Nanobody variants against L-rhamnose mutarotase

Target, L-rhamnose mutarotase: MKRKAFLIESKPGLSEEYKKRHNPIWPELKQELKKHGVCNYSIFLHENSESLFGYFEVEDEALFEKLGESEVMQQWWGYMTEVLVCESDQSLKAKEEMLSEVFHLD

Starting nanobody, numbered sequentially along the chain: EVQLVESGGGLVQPGGSLTLSCAASGFTLSSYAMAWYRQAPGKKRELVAGITKRGLAFYMDSVKGRFTISRDNAKNSVYLQMNSLRAEDTAVYYCATIEFKGSFSGVSGEVDLWGQGTLVTVSS

In silico complex, binder last:
Amino acid sequence: MKRKAFLIESKPGLSEEYKKRHNPIWPELKQELKKHGVCNYSIFLHENSESLFGYFEVEDEALFEKLGESEVMQQWWGYMTEVLVCESDQSLKAKEEMLSEVFHLD
Amino acid sequence: EVQLVESGGGLVQPGGSLTLSCAASGFTLSSYAMAWYRQAPGKKRELVAGITKRGLAFYMDSVKGRFTISRDNAKNSVYLQMNSLRAEDTAVYYCATIEFKGSFSGVSGEVDLWGQGTLVTVSS
Repeated sequence: MKRKAFLIESKPGLSEEYKKRHNPIWPELKQELKKHGVCNYSIFLHENSESLFGYFEVEDEALFEKLGESEVMQQWWGYMTEVLVCESDQSLKAKEEMLSEVFHLD
Repeated sequence: EVQLVESGGGLVQPGGSLTLSCAASGFTLSSYAMAWYRQAPGKKRELVAGITKRGLAFYMDSVKGRFTISRDNAKNSVYLQMNSLRAEDTAVYYCATIEFKGSFSGVSGEVDLWGQGTLVTVSS
């Protein structure tokens, strides 16, 4: 089991819409995440900066990396561009920073 | 020559309908996700709708319920059906290929190829 964490930002004033779109997420998206071995996935909002911290675990990194080929994931990413800070105005890619693990306790 | 050519733009009244077409030449569209963008005068080019290789569509809220994106791989084409048109839909519309890459939270698409654009004017 590999632990992963990331940092992204919602667009100004859109963190509530971000939350709304995840509650609930699409049933097909949930199935794709589970099929790719994603578990223990939580996203935390820092309200002052509208930063979103995601934590999740994966059974197999190679399997997880195949999410980019999932058309349901592509559909989700396109949908979410409205609420996320992306790499550019024309990009469908959220501006994302993968975080390093500095401590773990079983 | 590899290109995307849009057609079907024109002048239409508010509440009217248009169908935009985007034909690929020099390559096979079936290997790409596709999107429509638009650029109103004095504004940045913005995403309108997209469609995956196998036909899963996504829409920006401003057009959801009014616009429908579709593809016909046999005709090497992508379409945008625009209904209930409004003045704010006035723009040059561009077809684009999208390449998706990366991991879960960083995976998204970048435009690989742009069309030349077709003008849609919504006015009484």

All structures and binding changes here are computed predictions, and none is confirmed by measurement.

Variant 1. The starting design is the first reference, and its mutations are leucine 56 to threonine, serine 103 to valine and glycine 106 to glutamate. Leu56 in CDR2 rests against target Glu71, Val72 and Gln75, while in CDR3 Ser103 grazes target Trp77 and Gly106 has no steady partner. The variant's predicted affinity decreases sharply. No reliable bound structure emerges, so contacts cannot explain the loss.

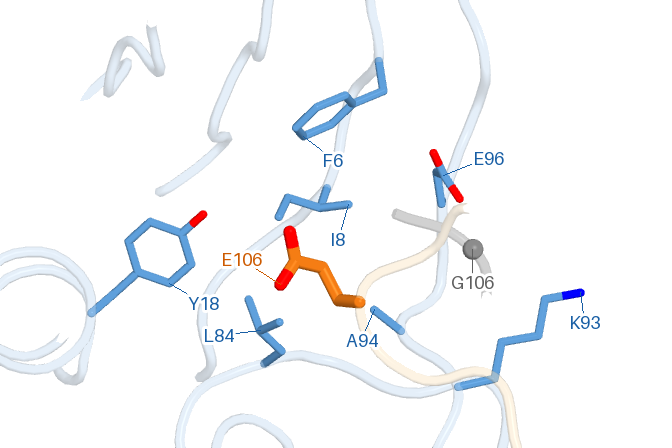
Glycine 106 to glutamate, overlaid on the reference pose, with the old residue gray, the new one orange, and target residues including Phe6, Ile8 and Glu96 blue. Each close-up shows one of several predicted models, with close polar atoms joined by dashes; a bond that most other predictions lack is treated as absent in the text.

Variant 2. The mutations are arginine 54 to tyrosine, serine 103 to arginine and glycine 109 to aspartate. The binder's Arg54 and Gly109 make backbone hydrogen bonds to target Glu71 and Leu92 respectively, and Ser103 brushes target Trp77. The computed binding call is a large loss. The binder cannot be placed with confidence, leaving the responsible mutation unknown.

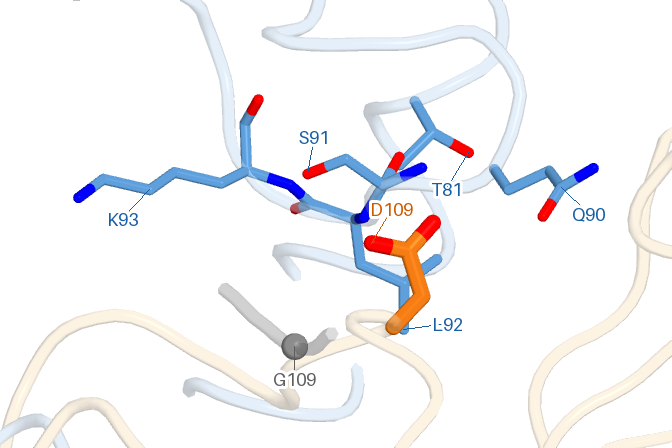
Glycine 109 to aspartate, overlaid on the reference pose, with target Ser91, Leu92 and Lys93.

Variant 3. This variant changes lysine 53 to glutamate, phenylalanine 100 to glutamate and serine 108 to glutamine. Phe100 lies against target Gln74 and Leu92, whereas Lys53 only skims target Glu71, and Ser108 target Trp77, Leu92 and Lys93. With these introduced, the predicted verdict is severe impairment. There is no dependable pose, though putting a charge in place of a packed ring is a plausible cost.

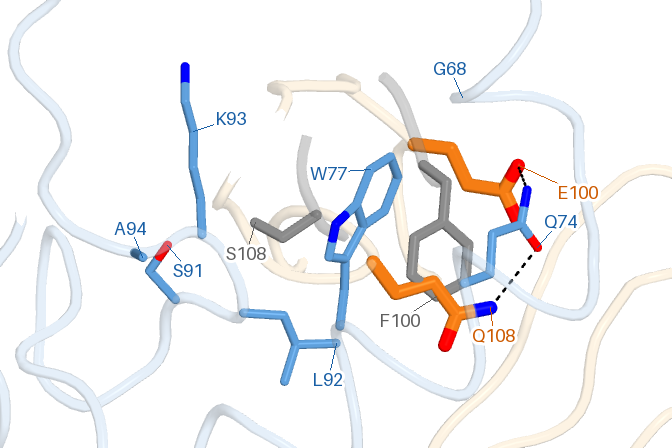
Serine 108 to glutamine and phenylalanine 100 to glutamate, with target Gln74, Trp77, Leu92 and Lys93.

Variant 4. The sole mutation is phenylalanine 100 to tyrosine, adding a hydroxyl to the ring that meets target Gln74 and Leu92. Predicted affinity is roughly maintained, and the reference stays. Tyr100 keeps target Gln74 and trades Leu92 for Trp77, while binder Arg54 gains a salt bridge to target Glu71. The site appears to accept another large aromatic ring, with no net benefit from the hydroxyl.

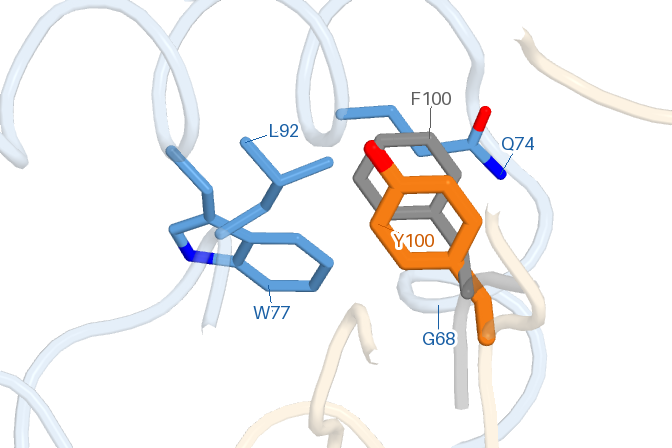
Phenylalanine 100 to tyrosine, with target Gln74, Trp77 and Leu92.

Variant 5. The mutations are lysine 53 to histidine, phenylalanine 104 to isoleucine and valine 111 to tyrosine. Phe104 in CDR3 sits against target Phe6 and Phe64, while Lys53 and Val111 graze target Glu71 and Gln90 respectively. The computed binding call is a loss. Ile104 reaches further target residues, including Leu33, Val38 and Tyr41, and Tyr111 settles on target Gln90. However, binder Phe100 leaves target Leu92, and Glu110 loses its hydrogen bond to target Ser91. These losses may outweigh the added packing.

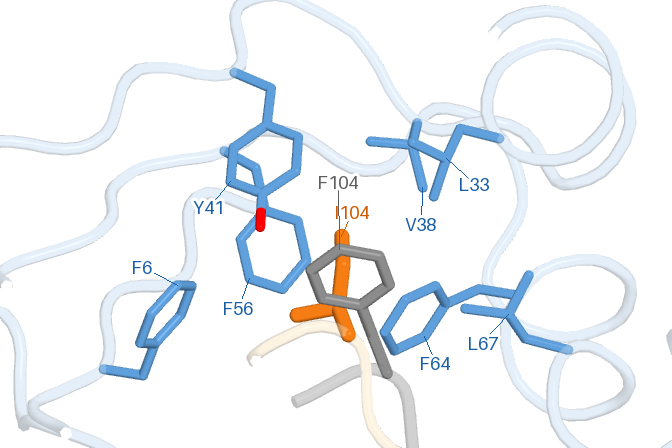
Phenylalanine 104 to isoleucine, with target Phe6, Leu33, Tyr41 and Phe64.

Variant 6. This variant changes threonine 52 to lysine, serine 105 to isoleucine and serine 108 to glutamate. Thr52 in CDR2 hydrogen bonds to target Glu71, Ser105 contacts target Glu96, and Ser108 lightly touches target Trp77, Leu92 and Lys93. If all three are introduced, the expected verdict is severe impairment. No trustworthy complex is obtained, so the cause stays unresolved.

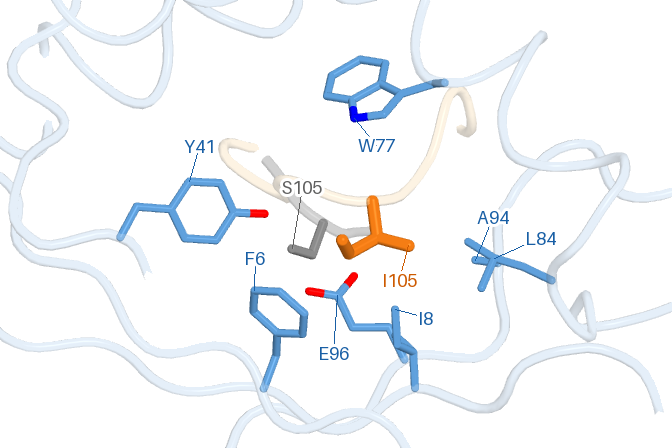
Serine 105 to isoleucine, with target Phe6, Ile8 and Glu96.

Variant 7. The mutations are leucine 56 to glutamate, valine 107 to lysine and serine 108 to tyrosine. Leu56 covers target Glu71, Val72 and Gln75, Val107 meets target Gly68 and Trp77, and Ser108 makes only glancing contacts. Modelled affinity falls steeply. Glu56 retains only target Gln75, Lys107 scarcely reaches target Trp77 and Lys93, and Tyr108 leans on that lysine. Replacing nonpolar side chains with charges probably weakens packing on the target helices, and Glu56 may also repel target Glu71.

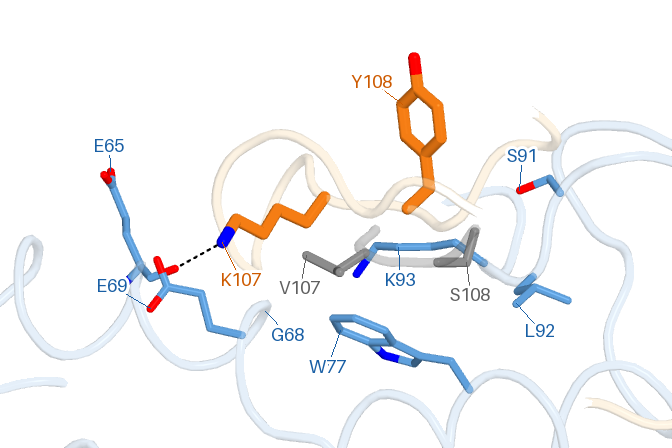
Valine 107 to lysine and serine 108 to tyrosine, with target Gly68, Trp77 and Lys93.

Variant 8. The single mutation is glycine 109 to alanine, where the CDR3 backbone hydrogen bonds to the backbone of target Leu92. The computed binding call is a gain, and this variant becomes the reference. Ala109 keeps the bond and adds packing against target Leu92, which binder Phe100 no longer contacts. The methyl group likely supplies useful nonpolar contact in this version of the loop.

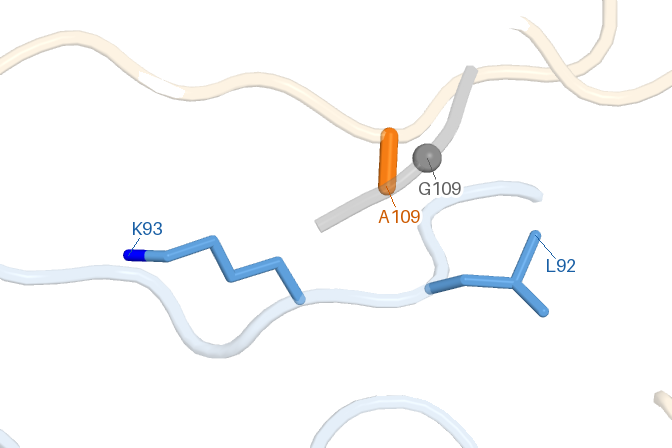
Glycine 109 to alanine, with target Leu92 and Lys93.

Variant 9. The mutation is phenylalanine 104 to asparagine. In the new reference, Phe104 contacts target Phe64, Glu65, Leu67 and Trp77, with a backbone hydrogen bond to Glu65. With asparagine introduced, the predicted verdict is impairment. Asn104 merely brushes target Phe64, and binder Val107 loses contact with target Lys93. A small polar amide seems a poor substitute for a ring on this largely hydrophobic surface.

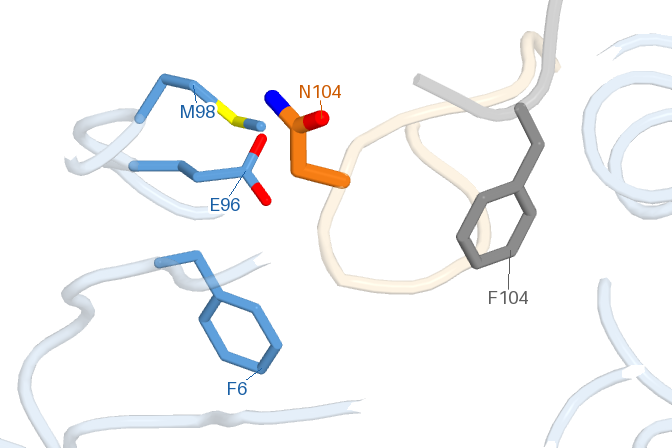
Phenylalanine 104 to asparagine, with the reference overlaid on the new pose beside target Phe6, Glu96 and Met98.

Variant 10. The mutations are glycine 102 to asparagine, phenylalanine 104 to tyrosine and alanine 109 to glycine. Gly102 has no steady contact, Phe104 occupies the patch around target Phe64, and Ala109 rests on target Leu92. Predicted affinity increases, and the new reference carries all three, including the return to glycine. Asn102 hydrogen bonds to the backbone of target Phe64 and contacts Glu65, Leu67 and Gly68 as well. Tyr104 lies against target Lys4, Phe6, Phe56, Phe64 and Met98, its backbone bonding to Glu96, while Gly109 keeps its backbone bond. Asn102 may take over the helical patch as the ring moves toward the target's strands, but no mutation's share is isolated.

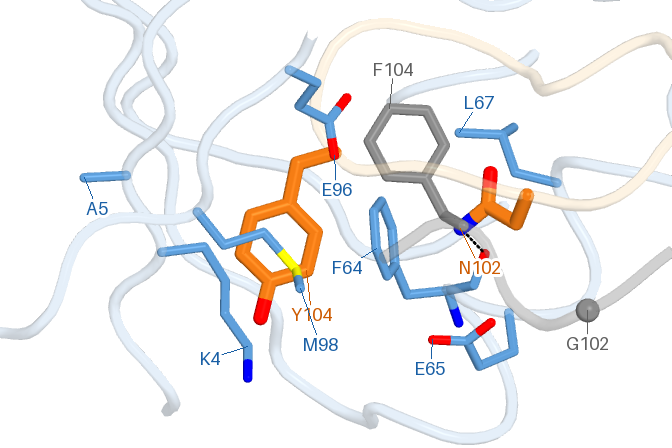
Phenylalanine 104 to tyrosine and glycine 102 to asparagine, with the previous reference overlaid on the new pose beside target Lys4, Phe64, Glu96 and Met98.

Variant 11. This variant changes tyrosine 104 to glutamate and glycine 106 to proline. Tyr104 fills the patch around target Phe6 and Phe56, and Gly106 skims target Met73 and Trp77. The computed binding call is a large loss. Glu104 hardly touches target Met98, Pro106 meets target Phe6, and binder Asn102 switches its hydrogen bond to target Glu65. Lost aromatic packing is a likely cause, and proline may also distort the loop.

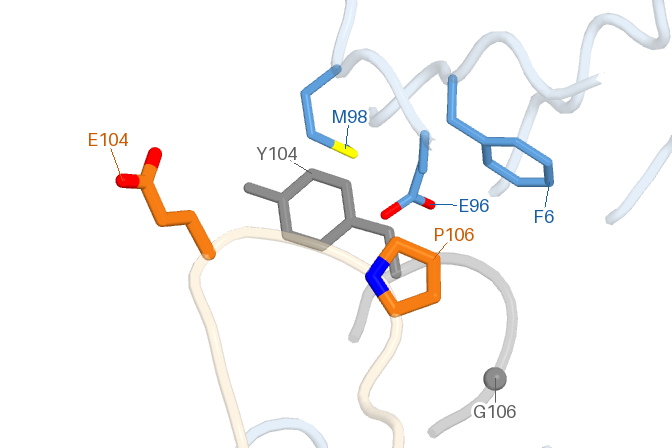
Tyrosine 104 to glutamate and glycine 106 to proline, with the reference overlaid on the new pose beside target Phe6, Glu96 and Met98.

Variant 12. The only mutation is valine 107 to leucine. Val107 nestles against target Met73 and Trp77, with a backbone hydrogen bond to the latter. If leucine is introduced, the expected verdict is severe impairment. Leu107 still contacts target Trp77 but loses both the bond and Met73, and binder Glu110 comes near the like-charged target Glu87. With these neighbors, the longer side chain may push the loop out of position.

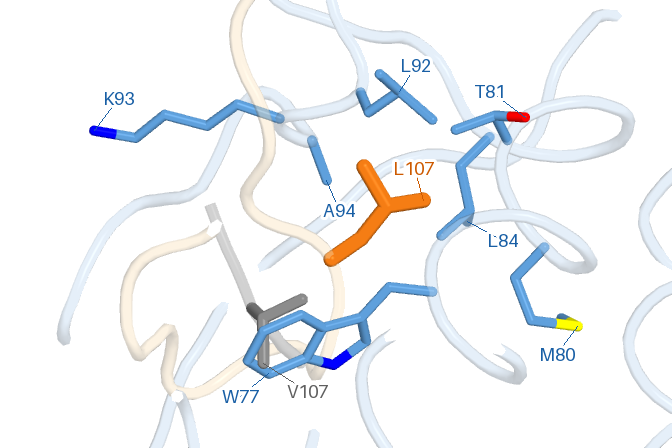
Valine 107 to leucine, with target Trp77, Met80, Thr81 and Leu92.

Variant 13. The mutations are leucine 56 to serine, asparagine 102 to valine and serine 105 to glycine. Leu56 covers target Glu71, Val72 and Gln75, Asn102 bonds to target Phe64, and Ser105 touches target Phe6 and Ile8 while bonding to Glu96. Predicted affinity decreases greatly. Ser56 hydrogen bonds to target Glu71 but gives up Val72, Val102 packs without a hydrogen bond, and Gly105 keeps only faint contact. Binder Val107 also loses its bond to target Trp77, suggesting a generally loosened CDR3.

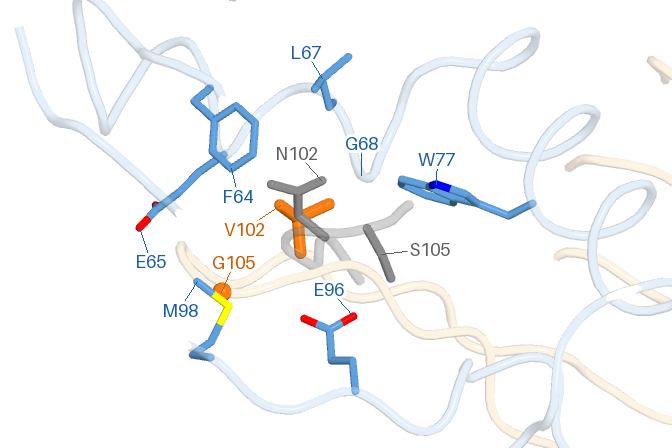
Asparagine 102 to valine and serine 105 to glycine, with target Phe64, Glu65, Trp77 and Glu96.

Variant 14. This variant changes threonine 52 to isoleucine, serine 108 to lysine and glycine 109 to alanine. Thr52 and Gly109 hydrogen bond to target Glu71 and Leu92 respectively, and Ser108 contacts target Lys93. The computed binding call is a large loss. All three replacements pack against the same partners, but both hydrogen bonds vanish, and Lys108 sits beside a like charge. Either effect may contribute, and the earlier benefit of Ala109 does not guarantee a gain in different surroundings.

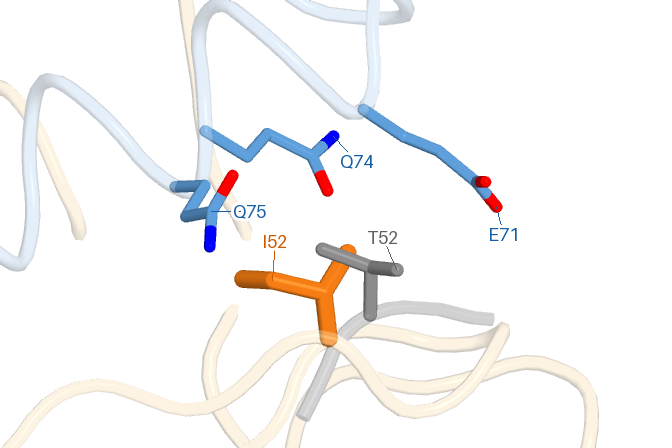
Threonine 52 to isoleucine, with target Glu71, Gln74 and Gln75.

Variant 15. The mutations are leucine 56 to asparagine and tyrosine 104 to methionine. Leu56 lies over target Glu71, Val72 and Gln75, and Tyr104 over the patch containing target Phe6 and Phe56. With both introduced, the predicted verdict is impairment. Asn56 bonds to target Glu71 but leaves Val72. Met104 keeps target Lys4, Phe64 and Met98 but loses Phe6, Phe56 and the bond to Glu96. The added polar contact apparently does not repay the lost packing.

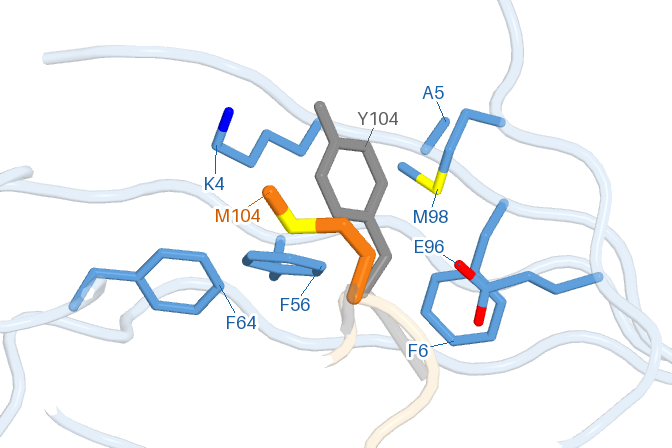
Tyrosine 104 to methionine, with target Lys4, Phe6, Phe56, Phe64 and Met98.

Variant 16. The mutations are tyrosine 59 to lysine and phenylalanine 100 to histidine. Tyr59 has no stable partner, while Phe100 spans target Gln74 and Leu92. Modelled affinity drops sharply. Lys59 just grazes target Tyr79, and His100 retains only target Gln74. The smaller, more polar ring may fill this space poorly, although a cost from Lys59 cannot be excluded.

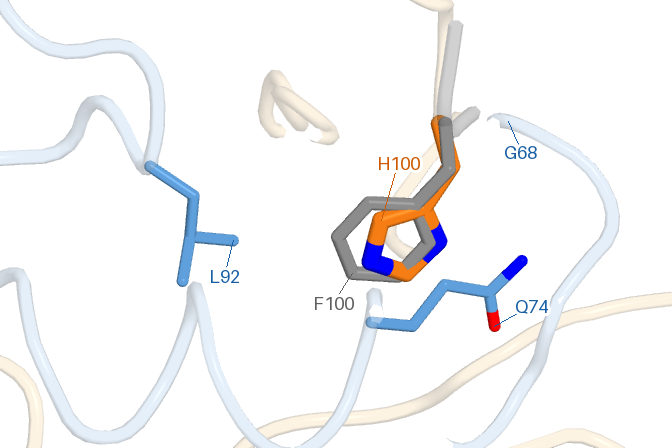
Phenylalanine 100 to histidine, with target Gly68, Gln74 and Leu92.

Variant 17. This variant changes phenylalanine 100 to leucine, tyrosine 104 to leucine and valine 107 to tyrosine. Phe100 contacts target Gln74 and Leu92, Tyr104 the target's Phe6 patch, and Val107 target Met73 and Trp77. The computed binding call is a large loss. Without a credible pose the reason is uncertain, but shape may matter here as well as hydrophobicity.

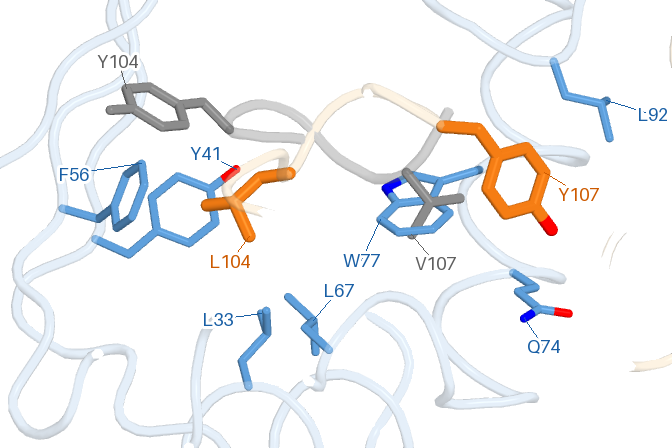
Tyrosine 104 to leucine and valine 107 to tyrosine, with target Tyr41, Phe56, Gln74 and Trp77.

Variant 18. The single mutation is threonine 52 to tyrosine, at a residue that touches and hydrogen bonds to target Glu71. If it is introduced, the expected verdict is severe impairment. Tyr52 instead bonds to the backbone of target Gln74 and rests on Gln74 and Gln75. In the binder's framework, Tyr37 loses target Gln90, and Lys44 stops packing against target Asp89. The bulky ring may shift the whole nanobody enough to disturb distant contacts.

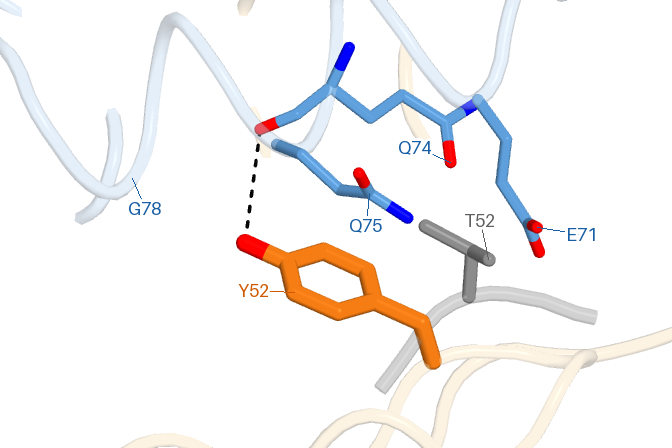
Threonine 52 to tyrosine, with target Glu71, Gln74 and Gln75.

Variant 19. The mutations are phenylalanine 100 to tryptophan and valine 107 to leucine. Phe100 meets target Gln74 and Leu92, and Val107 target Met73 and Trp77. Predicted affinity increases, and both enter the reference. Trp100 keeps the old contacts, hydrogen bonds to target Gln74 and reaches Trp77. Leu107 contacts target Gly68, Met73, Gln74 and Trp77 with its backbone bond intact. Only Trp100 separates this from variant 12, so the larger ring probably holds the loop where leucine fits. Tryptophan with Val107 remains untested.

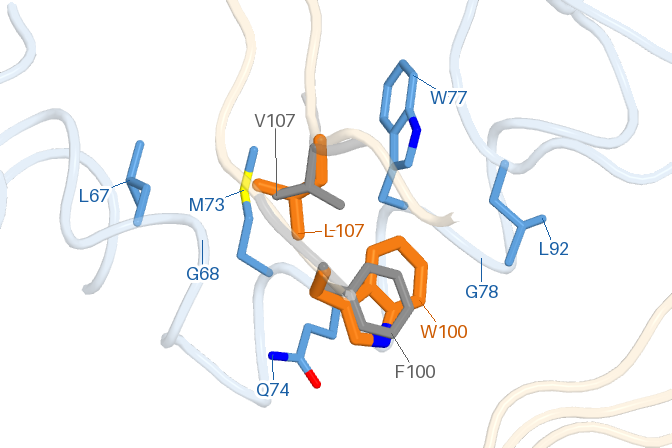
Valine 107 to leucine and phenylalanine 100 to tryptophan, with target Met73, Gln74, Trp77 and Leu92.

The best design overall is variant 19, which is predicted to bind far better than the start and differs from it by Trp100, Asn102, Tyr104 and Leu107, all in CDR3.

Final sequence: EVQLVESGGGLVQPGGSLTLSCAASGFTLSSYAMAWYRQAPGKKRELVAGITKRGLAFYMDSVKGRFTISRDNAKNSVYLQMNSLRAEDTAVYYCATIEWKNSYSGLSGEVDLWGQGTLVTVSS

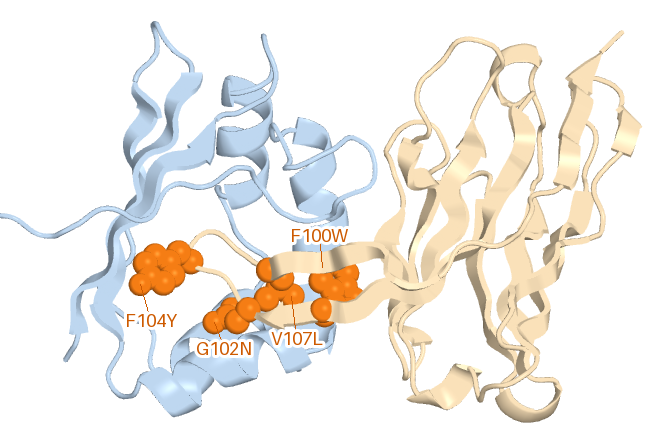
The whole final complex, with the target pale blue, the binder pale orange, and side chains that differ from the start as orange spheres.

Against this target, the predictions favor a CDR3 that combines aromatic packing with hydrogen bonds involving the backbone. Binder position 100 suits a large aromatic beside target Gln74, Trp77 and Leu92, and position 107 an aliphatic side chain chosen to match it: valine with Phe100 or, better, leucine with Trp100. Position 104 also favors an aromatic, best seen as tyrosine on target Phe6, Phe56 and Met98, with Asn102 bonding to the backbone of target Phe64. Small residues at 105 and 109 accompany the hydrogen bonds to target Glu96 and Leu92.

In CDR2, the predictions favor keeping the compact Thr52 to bond with target Glu71 and the nonpolar Leu56 to cover target Val72. Framework residues Tyr37, Lys44, Leu47 and Trp114 meet the target loop from Asp89 to Leu92, and binder Asp61 forms a salt bridge with target Arg21, though no variant tests them.

The predictions disfavor bulk at binder position 52, nonaromatic residues at 104, and charged or small polar replacements at 56, 100 and 107, with the caution that much of this evidence comes from combined mutations. They favor judging a new contact by what happens across the whole interface, since local gains often come with losses elsewhere.